Antibody mutations at the surface of a CtsR family regulator

The target was a CtsR family transcriptional regulator from an Oscillospiraceae bacterium. The starting antibody Fv covered an acidic stretch and an adjoining alanine-rich helical surface.

Target: MLNDCGGTLEIKRNDLAKKLGCVPSQINYVVASRFTPERGYLIESRRGGGGYIRIVRREIDADGIVEAAFAAVGDSLTETAMRSTLDTLYAADLITSREKKYIRSCLSASALSALPREMQDAARAAAFRGFLLALMK

Starting Fv: VH: EVQLQQSGAELVRAGSSVKMSCKASGYTFTDSMMNWVKQRPGQGLEWIGYIIPGDGIIKYNEKFKGKTTLTVDKSSSTAYMQLRSLTSEDSAVYFCARGNLEDFQLLLDYWGQGTTLTVSS VL: DIQMTQTTSSLSASLGDRVTISCRASQDIRGFLNWYQQKPDGTVSLLIYYASKLHSGVPSRFSGSGSGTDYSLTISNLEQEDIATYFCQQYRRVPYTFGGGTKLEIK

Here is the predicted structure of the unmutated complex.
Amino acid sequence: MLNDCGGTLEIKRNDLAKKLGCVPSQINYVVASRFTPERGYLIESRRGGGGYIRIVRREIDADGIVEAAFAAVGDSLTETAMRSTLDTLYAADLITSREKKYIRSCLSASALSALPREMQDAARAAAFRGFLLALMK
Amino acid sequence: EVQLQQSGAELVRAGSSVKMSCKASGYTFTDSMMNWVKQRPGQGLEWIGYIIPGDGIIKYNEKFKGKTTLTVDKSSSTAYMQLRSLTSEDSAVYFCARGNLEDFQLLLDYWGQGTTLTVSS
Amino acid sequence: DIQMTQTTSSLSASLGDRVTISCRASQDIRGFLNWYQQKPDGTVSLLIYYASKLHSGVPSRFSGSGSGTDYSLTISNLEQEDIATYFCQQYRRVPYTFGGGTKLEIK
């Protein structure tokens, strides 16, 4: 479905409800439970009375994207930026849910709490670049 | 503002080597990739490869393996491309281009002005 | 390797026109396609990334579309500054490859 649309689907809420076998009032719940950010989806509602829902799947099955992400980490990486990158890698099947959880936990602010904040972000960047390097073959 | 300043035009003999430079400013040099692209007159663009300045990770187009060497100097924020065993086929304009991510998509968002290489017999 | 073909090498149009430049890939590139503009002085700029997303600072009269193997760049309300050669580029697979370019002239 989304592969045929270049990773983006716009559909009227009534048409999507029909396809999903639910009433239109349930569609926000059904869409949110099936097309989660953890599964690599973004849900956008169209403004106005048209009743469109836009479902977008991130596509990163292209050469060089992980390498560019490795470079983009730089000298300093916040926990928020790390979590966002891990979510994207997981959604693309480049890492497992266990790998995501382990890295997120090991490099969290609480895990690094013995360091000053500036040193936390620097340590997180260095360790995360090591993780990304291990992903590149 | 991001700028990529390339070294000046080169006139060299066939069989020799040349090393051209691309100096980056306006961004953190180690946070992006540096790509190189060849353009011959009347022909399209050919991707040569990229280098990641921080770790020196390199990917070459197989067509240019053995012909080219990509290096960087982090202290001067400068990328280099060396071409060896020059022939008339190497006469071209060579661009450096910053490889960057936007929405997790790879793009060449800033390009140098190009270095013209002319190889004489 | 993935070959990128721009069958129209040269195109003439009038100021204010709507112009469409085509790009075809030899295999499915799943939208992993960028568009670049090369001005007559040789300056290269990114216009569109990921088939349809407008790069920051690019005028909204530029748009991209397509999927699979067929892509296009559209310039609406053509302006004098749009005189340039336009290249598509795929990045799905190394080596990254470019179309042969479409030179746009105003008259």

Binder residues are marked VH or VL, and unmarked residues belong to the target; numbering is sequential along each chain rather than Kabat. Initially, VL faced Glu59 through Asp63, while VH lay against Glu67 through Phe70 and reached Thr85 and Thr88. All structures and binding effects here were computed, and none was measured.

1. VH Asp31Asn with VL Arg93Ala was predicted to impair binding severely. VH Asp31 had only grazed the target, but VL Arg93 had formed salt bridges with Asp61 and Asp63 and a hydrogen bond to the Asp61 backbone. No reliable pose emerged, plausibly because alanine could supply none of these.

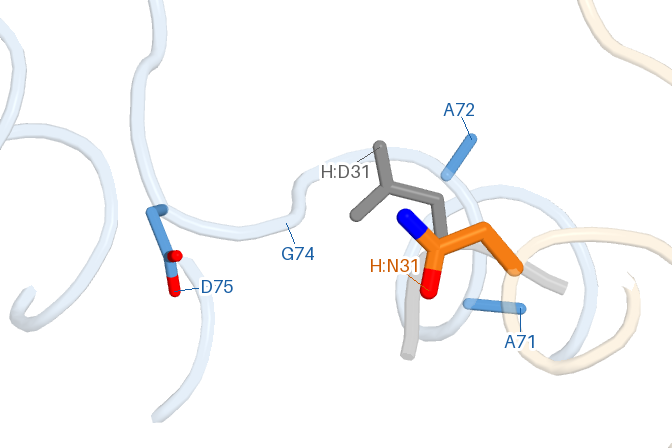
VH Asp31Asn near Ala71, Ala72, Gly74 and Asp75, with the old side chain gray, the new one orange and target residues blue. These views use one predicted model apiece and draw its polar contacts as dashes; the text goes by what most predictions agree on, which may be fewer bonds.

2. VH Gln105Leu with VL Arg93Tyr ranked far worse than the starting design, with no dependable placement. Leucine lacked the amide of VH Gln105, which had hydrogen-bonded to the Glu59 backbone, and tyrosine offered the aspartates no positive charge. Either loss could have mattered.

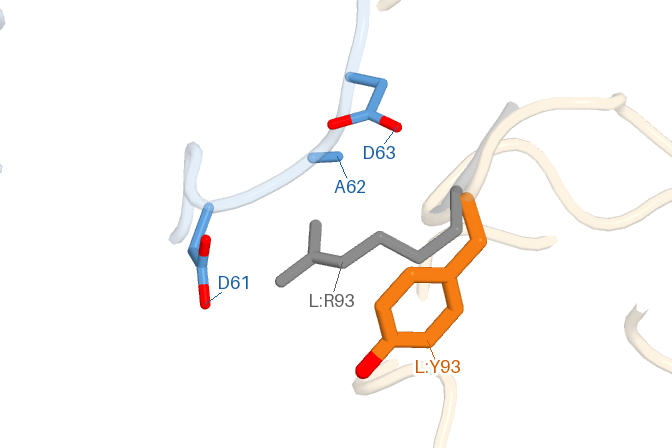
VL Arg93Tyr beside Asp61, Ala62 and Asp63.

3. VH Phe104Tyr with VL Arg93Pro was strongly disfavored by the calculation. VH Phe104 had rested on Thr85 and Thr88, and tyrosine retained the ring. Proline removed the VL arginine's charge and constrained the backbone, making it the likelier cause of the uncertain pose.

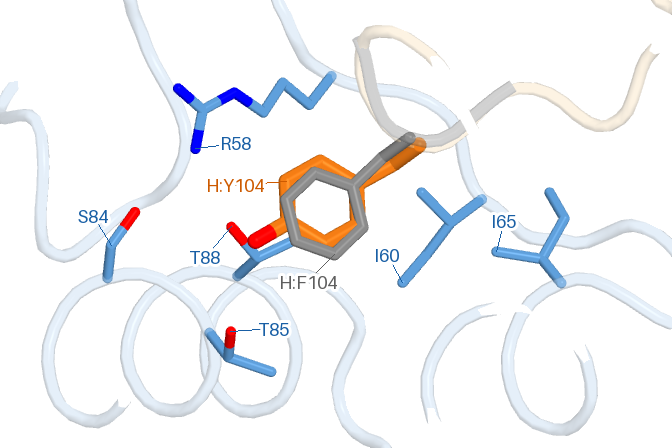
VH Phe104Tyr near Ser84, Thr85 and Thr88.

4. With VL Tyr50Leu and VL Tyr91Asp, the modelled interface deteriorated sharply. The tyrosines had lain against Glu59 and Ala62, respectively. Removing both rings while adding a carboxylate near an acidic stretch may explain why no convincing complex formed.

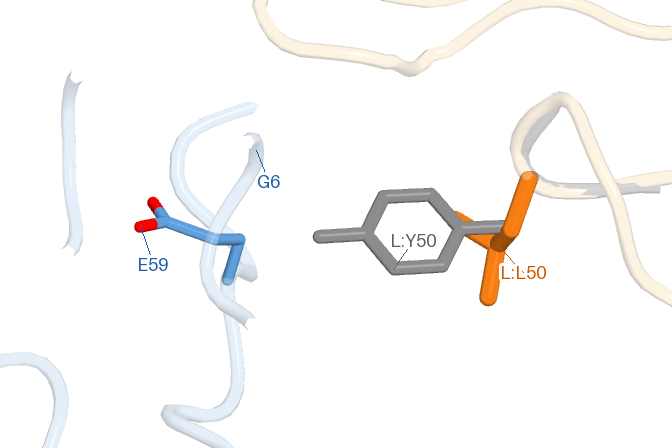
VL Tyr50Leu with Gly6 and Glu59.

5. VH Thr30Arg with VL Tyr91Thr also ranked far worse, leaving the pose unresolved. VH Thr30 had scarcely reached Ala71. Threonine at VL 91 was probably too short to replace the ring against Ala62, although the bulky new arginine could also have interfered.

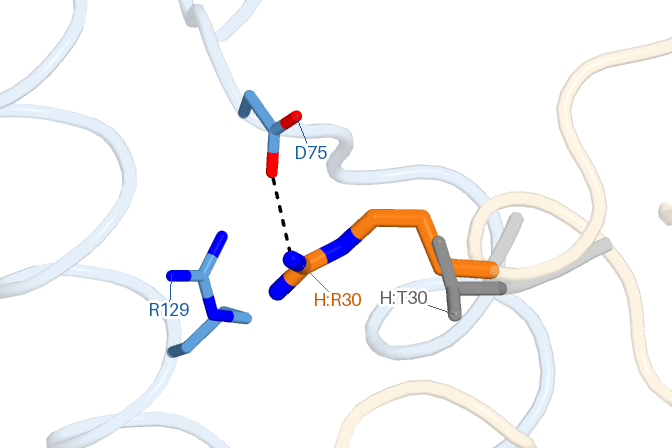
VH Thr30Arg with Asp75 and Arg129.

6. VH Leu101Phe with VH Phe104Tyr was predicted to improve binding, and this became the running best. VH Phe101 kept the leucine's contacts with Ala68 and Ala69 and added Ala72 and Thr85; small alanine side chains plausibly left room for a flat ring. VH Tyr104 now lay against Ala81 and Ser84, its backbone hydrogen-bonded to Thr88.

The pose shifted as well. VL Arg30 exchanged its Asp61 salt bridge for one with Asp93 and gained a hydrogen bond to the Ala91 backbone, while VL Phe32 left Glu59 and Asp61 for Ile65. Neither mutation could be credited alone, but the tyrosine's acceptance here added to the suspicion of proline in round 3.

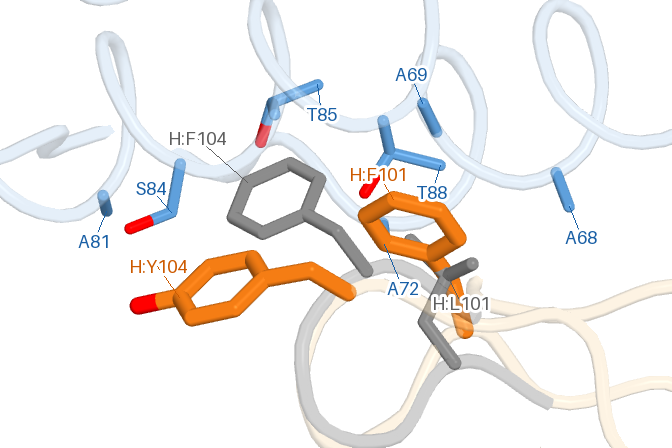
VH Leu101Phe and VH Phe104Tyr among Ala68, Ala69, Ala72, Ala81, Ser84, Thr85 and Thr88.

7. VH Leu106Val with VL Arg92Leu was predicted to stabilize the complex further, and both were carried forward. VH Leu106 had only brushed Gly64, Ile65 and Ala68, whereas the shorter valine packed against Ile65. VL 92 traded a salt bridge with Asp93 for nonpolar contact with Ala92. Closer hydrophobic packing may have outweighed the lost ion pair.

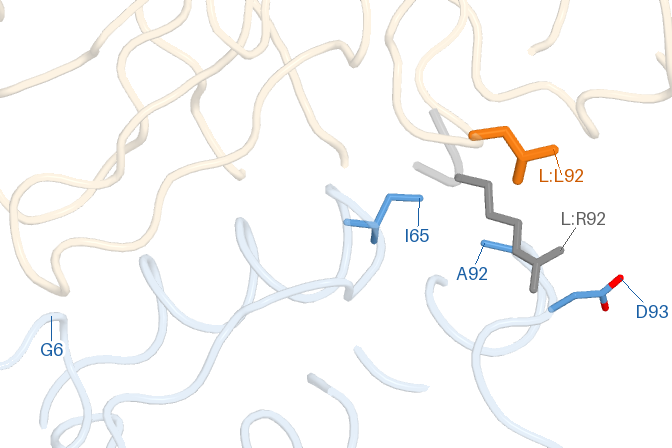
VL Arg92Leu near Ile65, Ala92 and Asp93.

8. VL Phe32Val with VL Val94Thr ranked far below the running best and gave no trustworthy pose. VL Phe32 had spanned Ile65, Thr88, Ala91 and Ala92, a patch that valine was probably too small to cover. VL Val94 had by then been only lightly touching Asp63 and Gly64, so its replacement seemed less consequential.

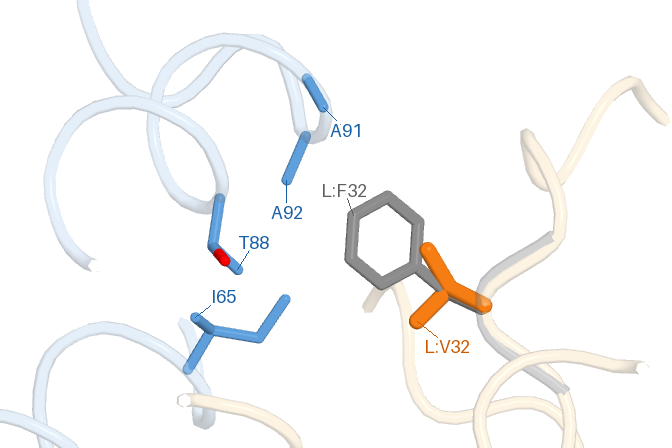
VL Phe32Val facing Ile65, Thr88, Ala91 and Ala92.

9. VH Gln105Gly with VL Arg30Asp was predicted to destabilize the complex greatly. VL Arg30 had paired with Asp93, so aspartate would turn attraction into repulsion. VH Gln105 had made only glancing contact with Thr88, though glycine might have loosened its loop. The resulting placement was too uncertain to distinguish these explanations.

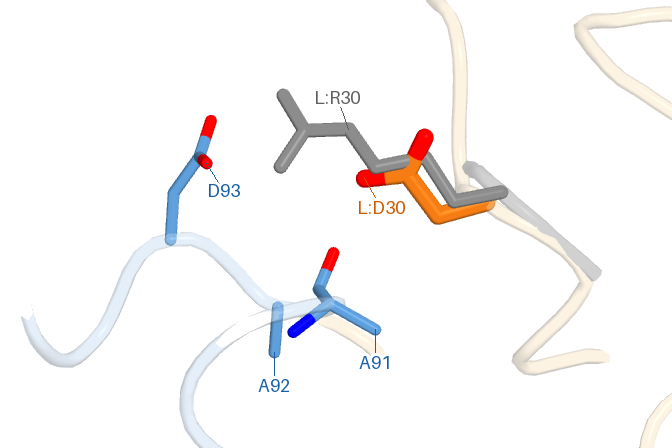
VL Arg30Asp near Ala91, Ala92 and Asp93.

10. The calculation heavily disfavored VH Val106Trp with VL Leu92Phe, finding no credible pose. The aliphatic side chains had fitted against Ile65 and Ala92, respectively, and aromatic rings at one or both positions may have been too bulky.

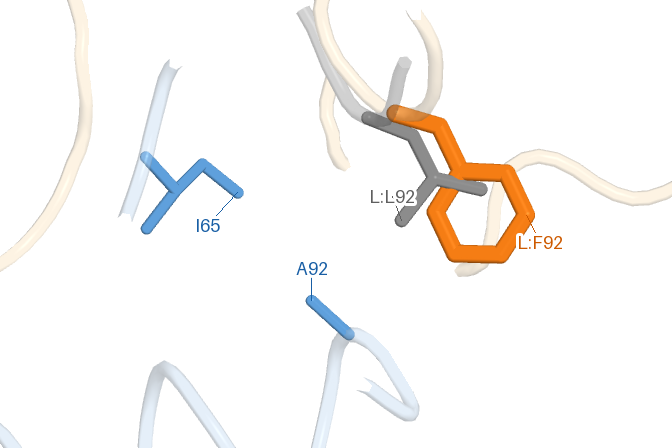
VL Leu92Phe beside Ile65 and Ala92.

11. VH Ile52Thr with VL Arg93Gln was predicted to impair binding substantially, and the pose became uncertain. Threonine offered less nonpolar surface where VH Ile52 had met Glu67 and Ala71. VL Arg93 had been hydrogen-bonding to the Ala92 backbone; glutamine could also donate such a bond, but perhaps lacked the reach.

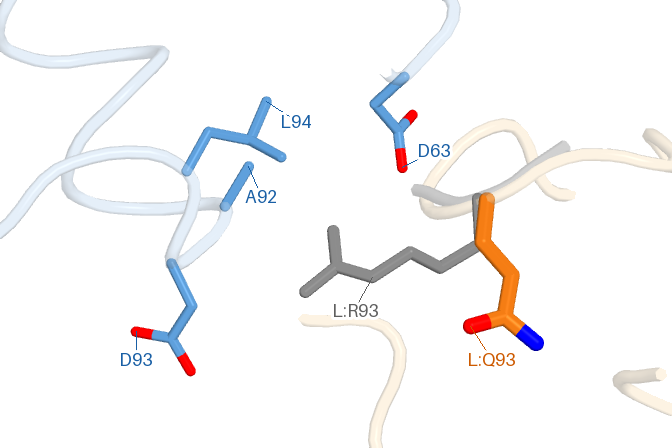
VL Arg93Gln with Asp63, Ala92, Asp93 and Leu94.

12. VH Phe101Trp with VL Tyr91Phe ranked far worse, without a well-defined complex. Tryptophan may have overfilled the space at Ala68, Ala69, Ala72 and Thr85, which had accommodated phenylalanine. VL 91 kept the kind of ring that had contacted Ile65, but the missing hydroxyl could not be ruled out as a cause.

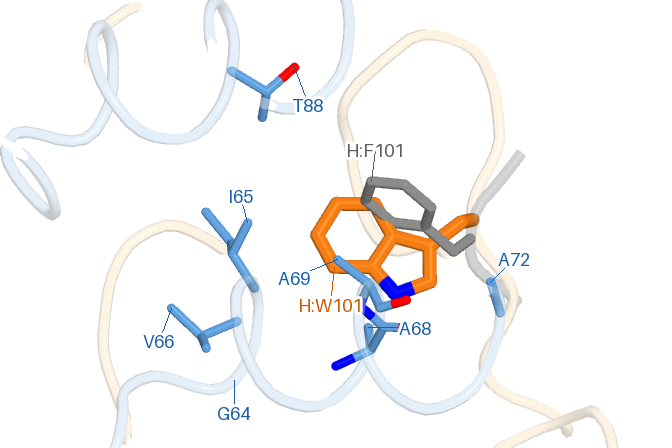
VH Phe101Trp near Ile65, Ala68, Ala69, Ala72 and Thr88.

13. VL Tyr91His with VL Val94Lys made the modelled interface deteriorate markedly. Histidine offered Ile65 a smaller, more polar ring. Lysine might have complemented Asp63, which VL Val94 had grazed, but no reliable pose supported that pairing.

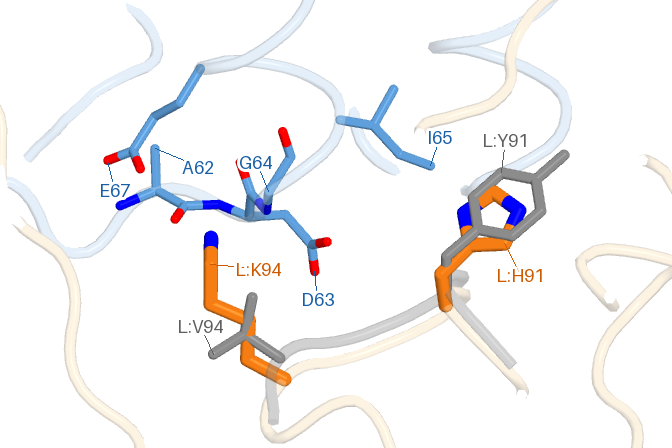
VL Tyr91His and VL Val94Lys near Asp63, Gly64, Ile65 and Glu67.

14. VH Asp31Asn with VH Glu102Lys was favored by the calculation and became the running best. VH 31 just brushed Ala71 and Ala72 before and after, and VH 102 had no persistent target contact in either form. Contacts therefore did not explain the gain, though less negative charge may have suited the acidic site. The asparagine's acceptance also pointed toward VL Arg93Ala as the problem in round 1, albeit in a different pose.

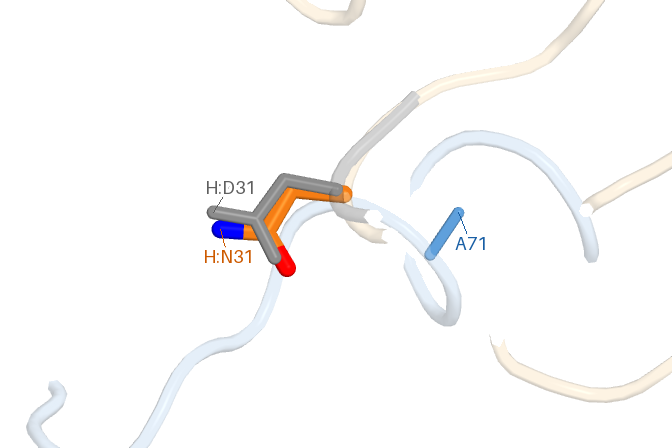
VH Asp31Asn beside Ala71.

15. VL Arg30Tyr with VL Tyr91Phe was predicted to destabilize the complex severely, leaving no convincing pose. VL Arg30 had hydrogen-bonded to the Ala91 backbone and formed a salt bridge with Asp93 that tyrosine could not replace. However, the phenylalanine facing Ile65 had also appeared in round 12, so it remained a suspect.

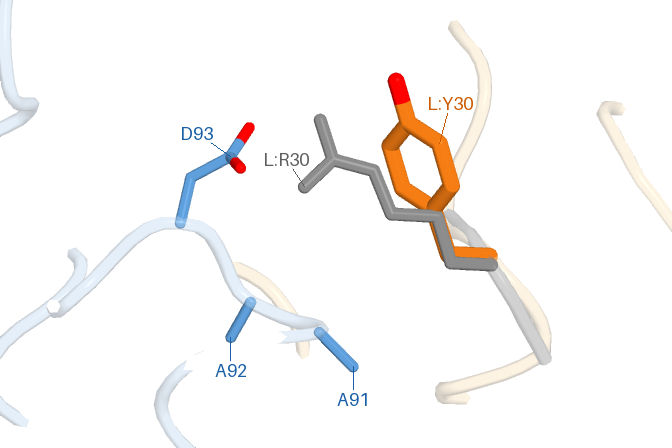
VL Arg30Tyr near Ala91, Ala92 and Asp93.

The best design overall came from round 14. It carried VH Asp31Asn, Leu101Phe, Glu102Lys, Phe104Tyr and Leu106Val, plus VL Arg92Leu, and ranked far better than the start, with a confidently predicted interface.

Final Fv: VH: EVQLQQSGAELVRAGSSVKMSCKASGYTFTNSMMNWVKQRPGQGLEWIGYIIPGDGIIKYNEKFKGKTTLTVDKSSSTAYMQLRSLTSEDSAVYFCARGNFKDYQVLLDYWGQGTTLTVSS VL: DIQMTQTTSSLSASLGDRVTISCRASQDIRGFLNWYQQKPDGTVSLLIYYASKLHSGVPSRFSGSGSGTDYSLTISNLEQEDIATYFCQQYLRVPYTFGGGTKLEIK

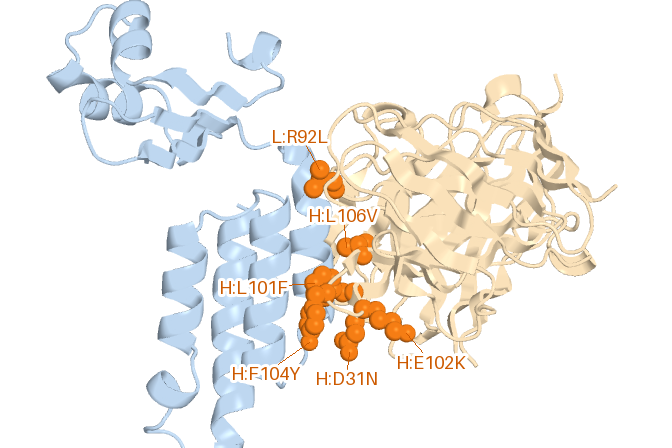
The final complex, with the target pale blue, the binder pale orange and side chains differing from the start shown as orange spheres.

For this target, the predictions favored well-sized hydrophobic side chains on the helices: phenylalanine at VH 101 over the alanines, tyrosine at VH 104 against Ala81 and Ser84, and valine at VH 106 with aromatic VL Phe32 and VL Tyr91 around Ile65. Aliphatic VL Leu92 covered Ala92, while VH Ile52 and VH Ile57 lay along Glu67, Phe70 and Ala71. Polar partners completed the modelled interface, with VL Arg30 at Asp93, VL Arg93 at the Ala92 backbone, and VH Tyr50 and VH Lys59 at Glu67.

The predictions argued against replacing VL Arg30, VL Arg93 or VL Tyr91, shrinking VL Phe32, putting tryptophan at VH 101 or VH 106, and adding negative charge near the acidic residues. Because every mutation was tested with a partner, these preferences remained inferences from pairs.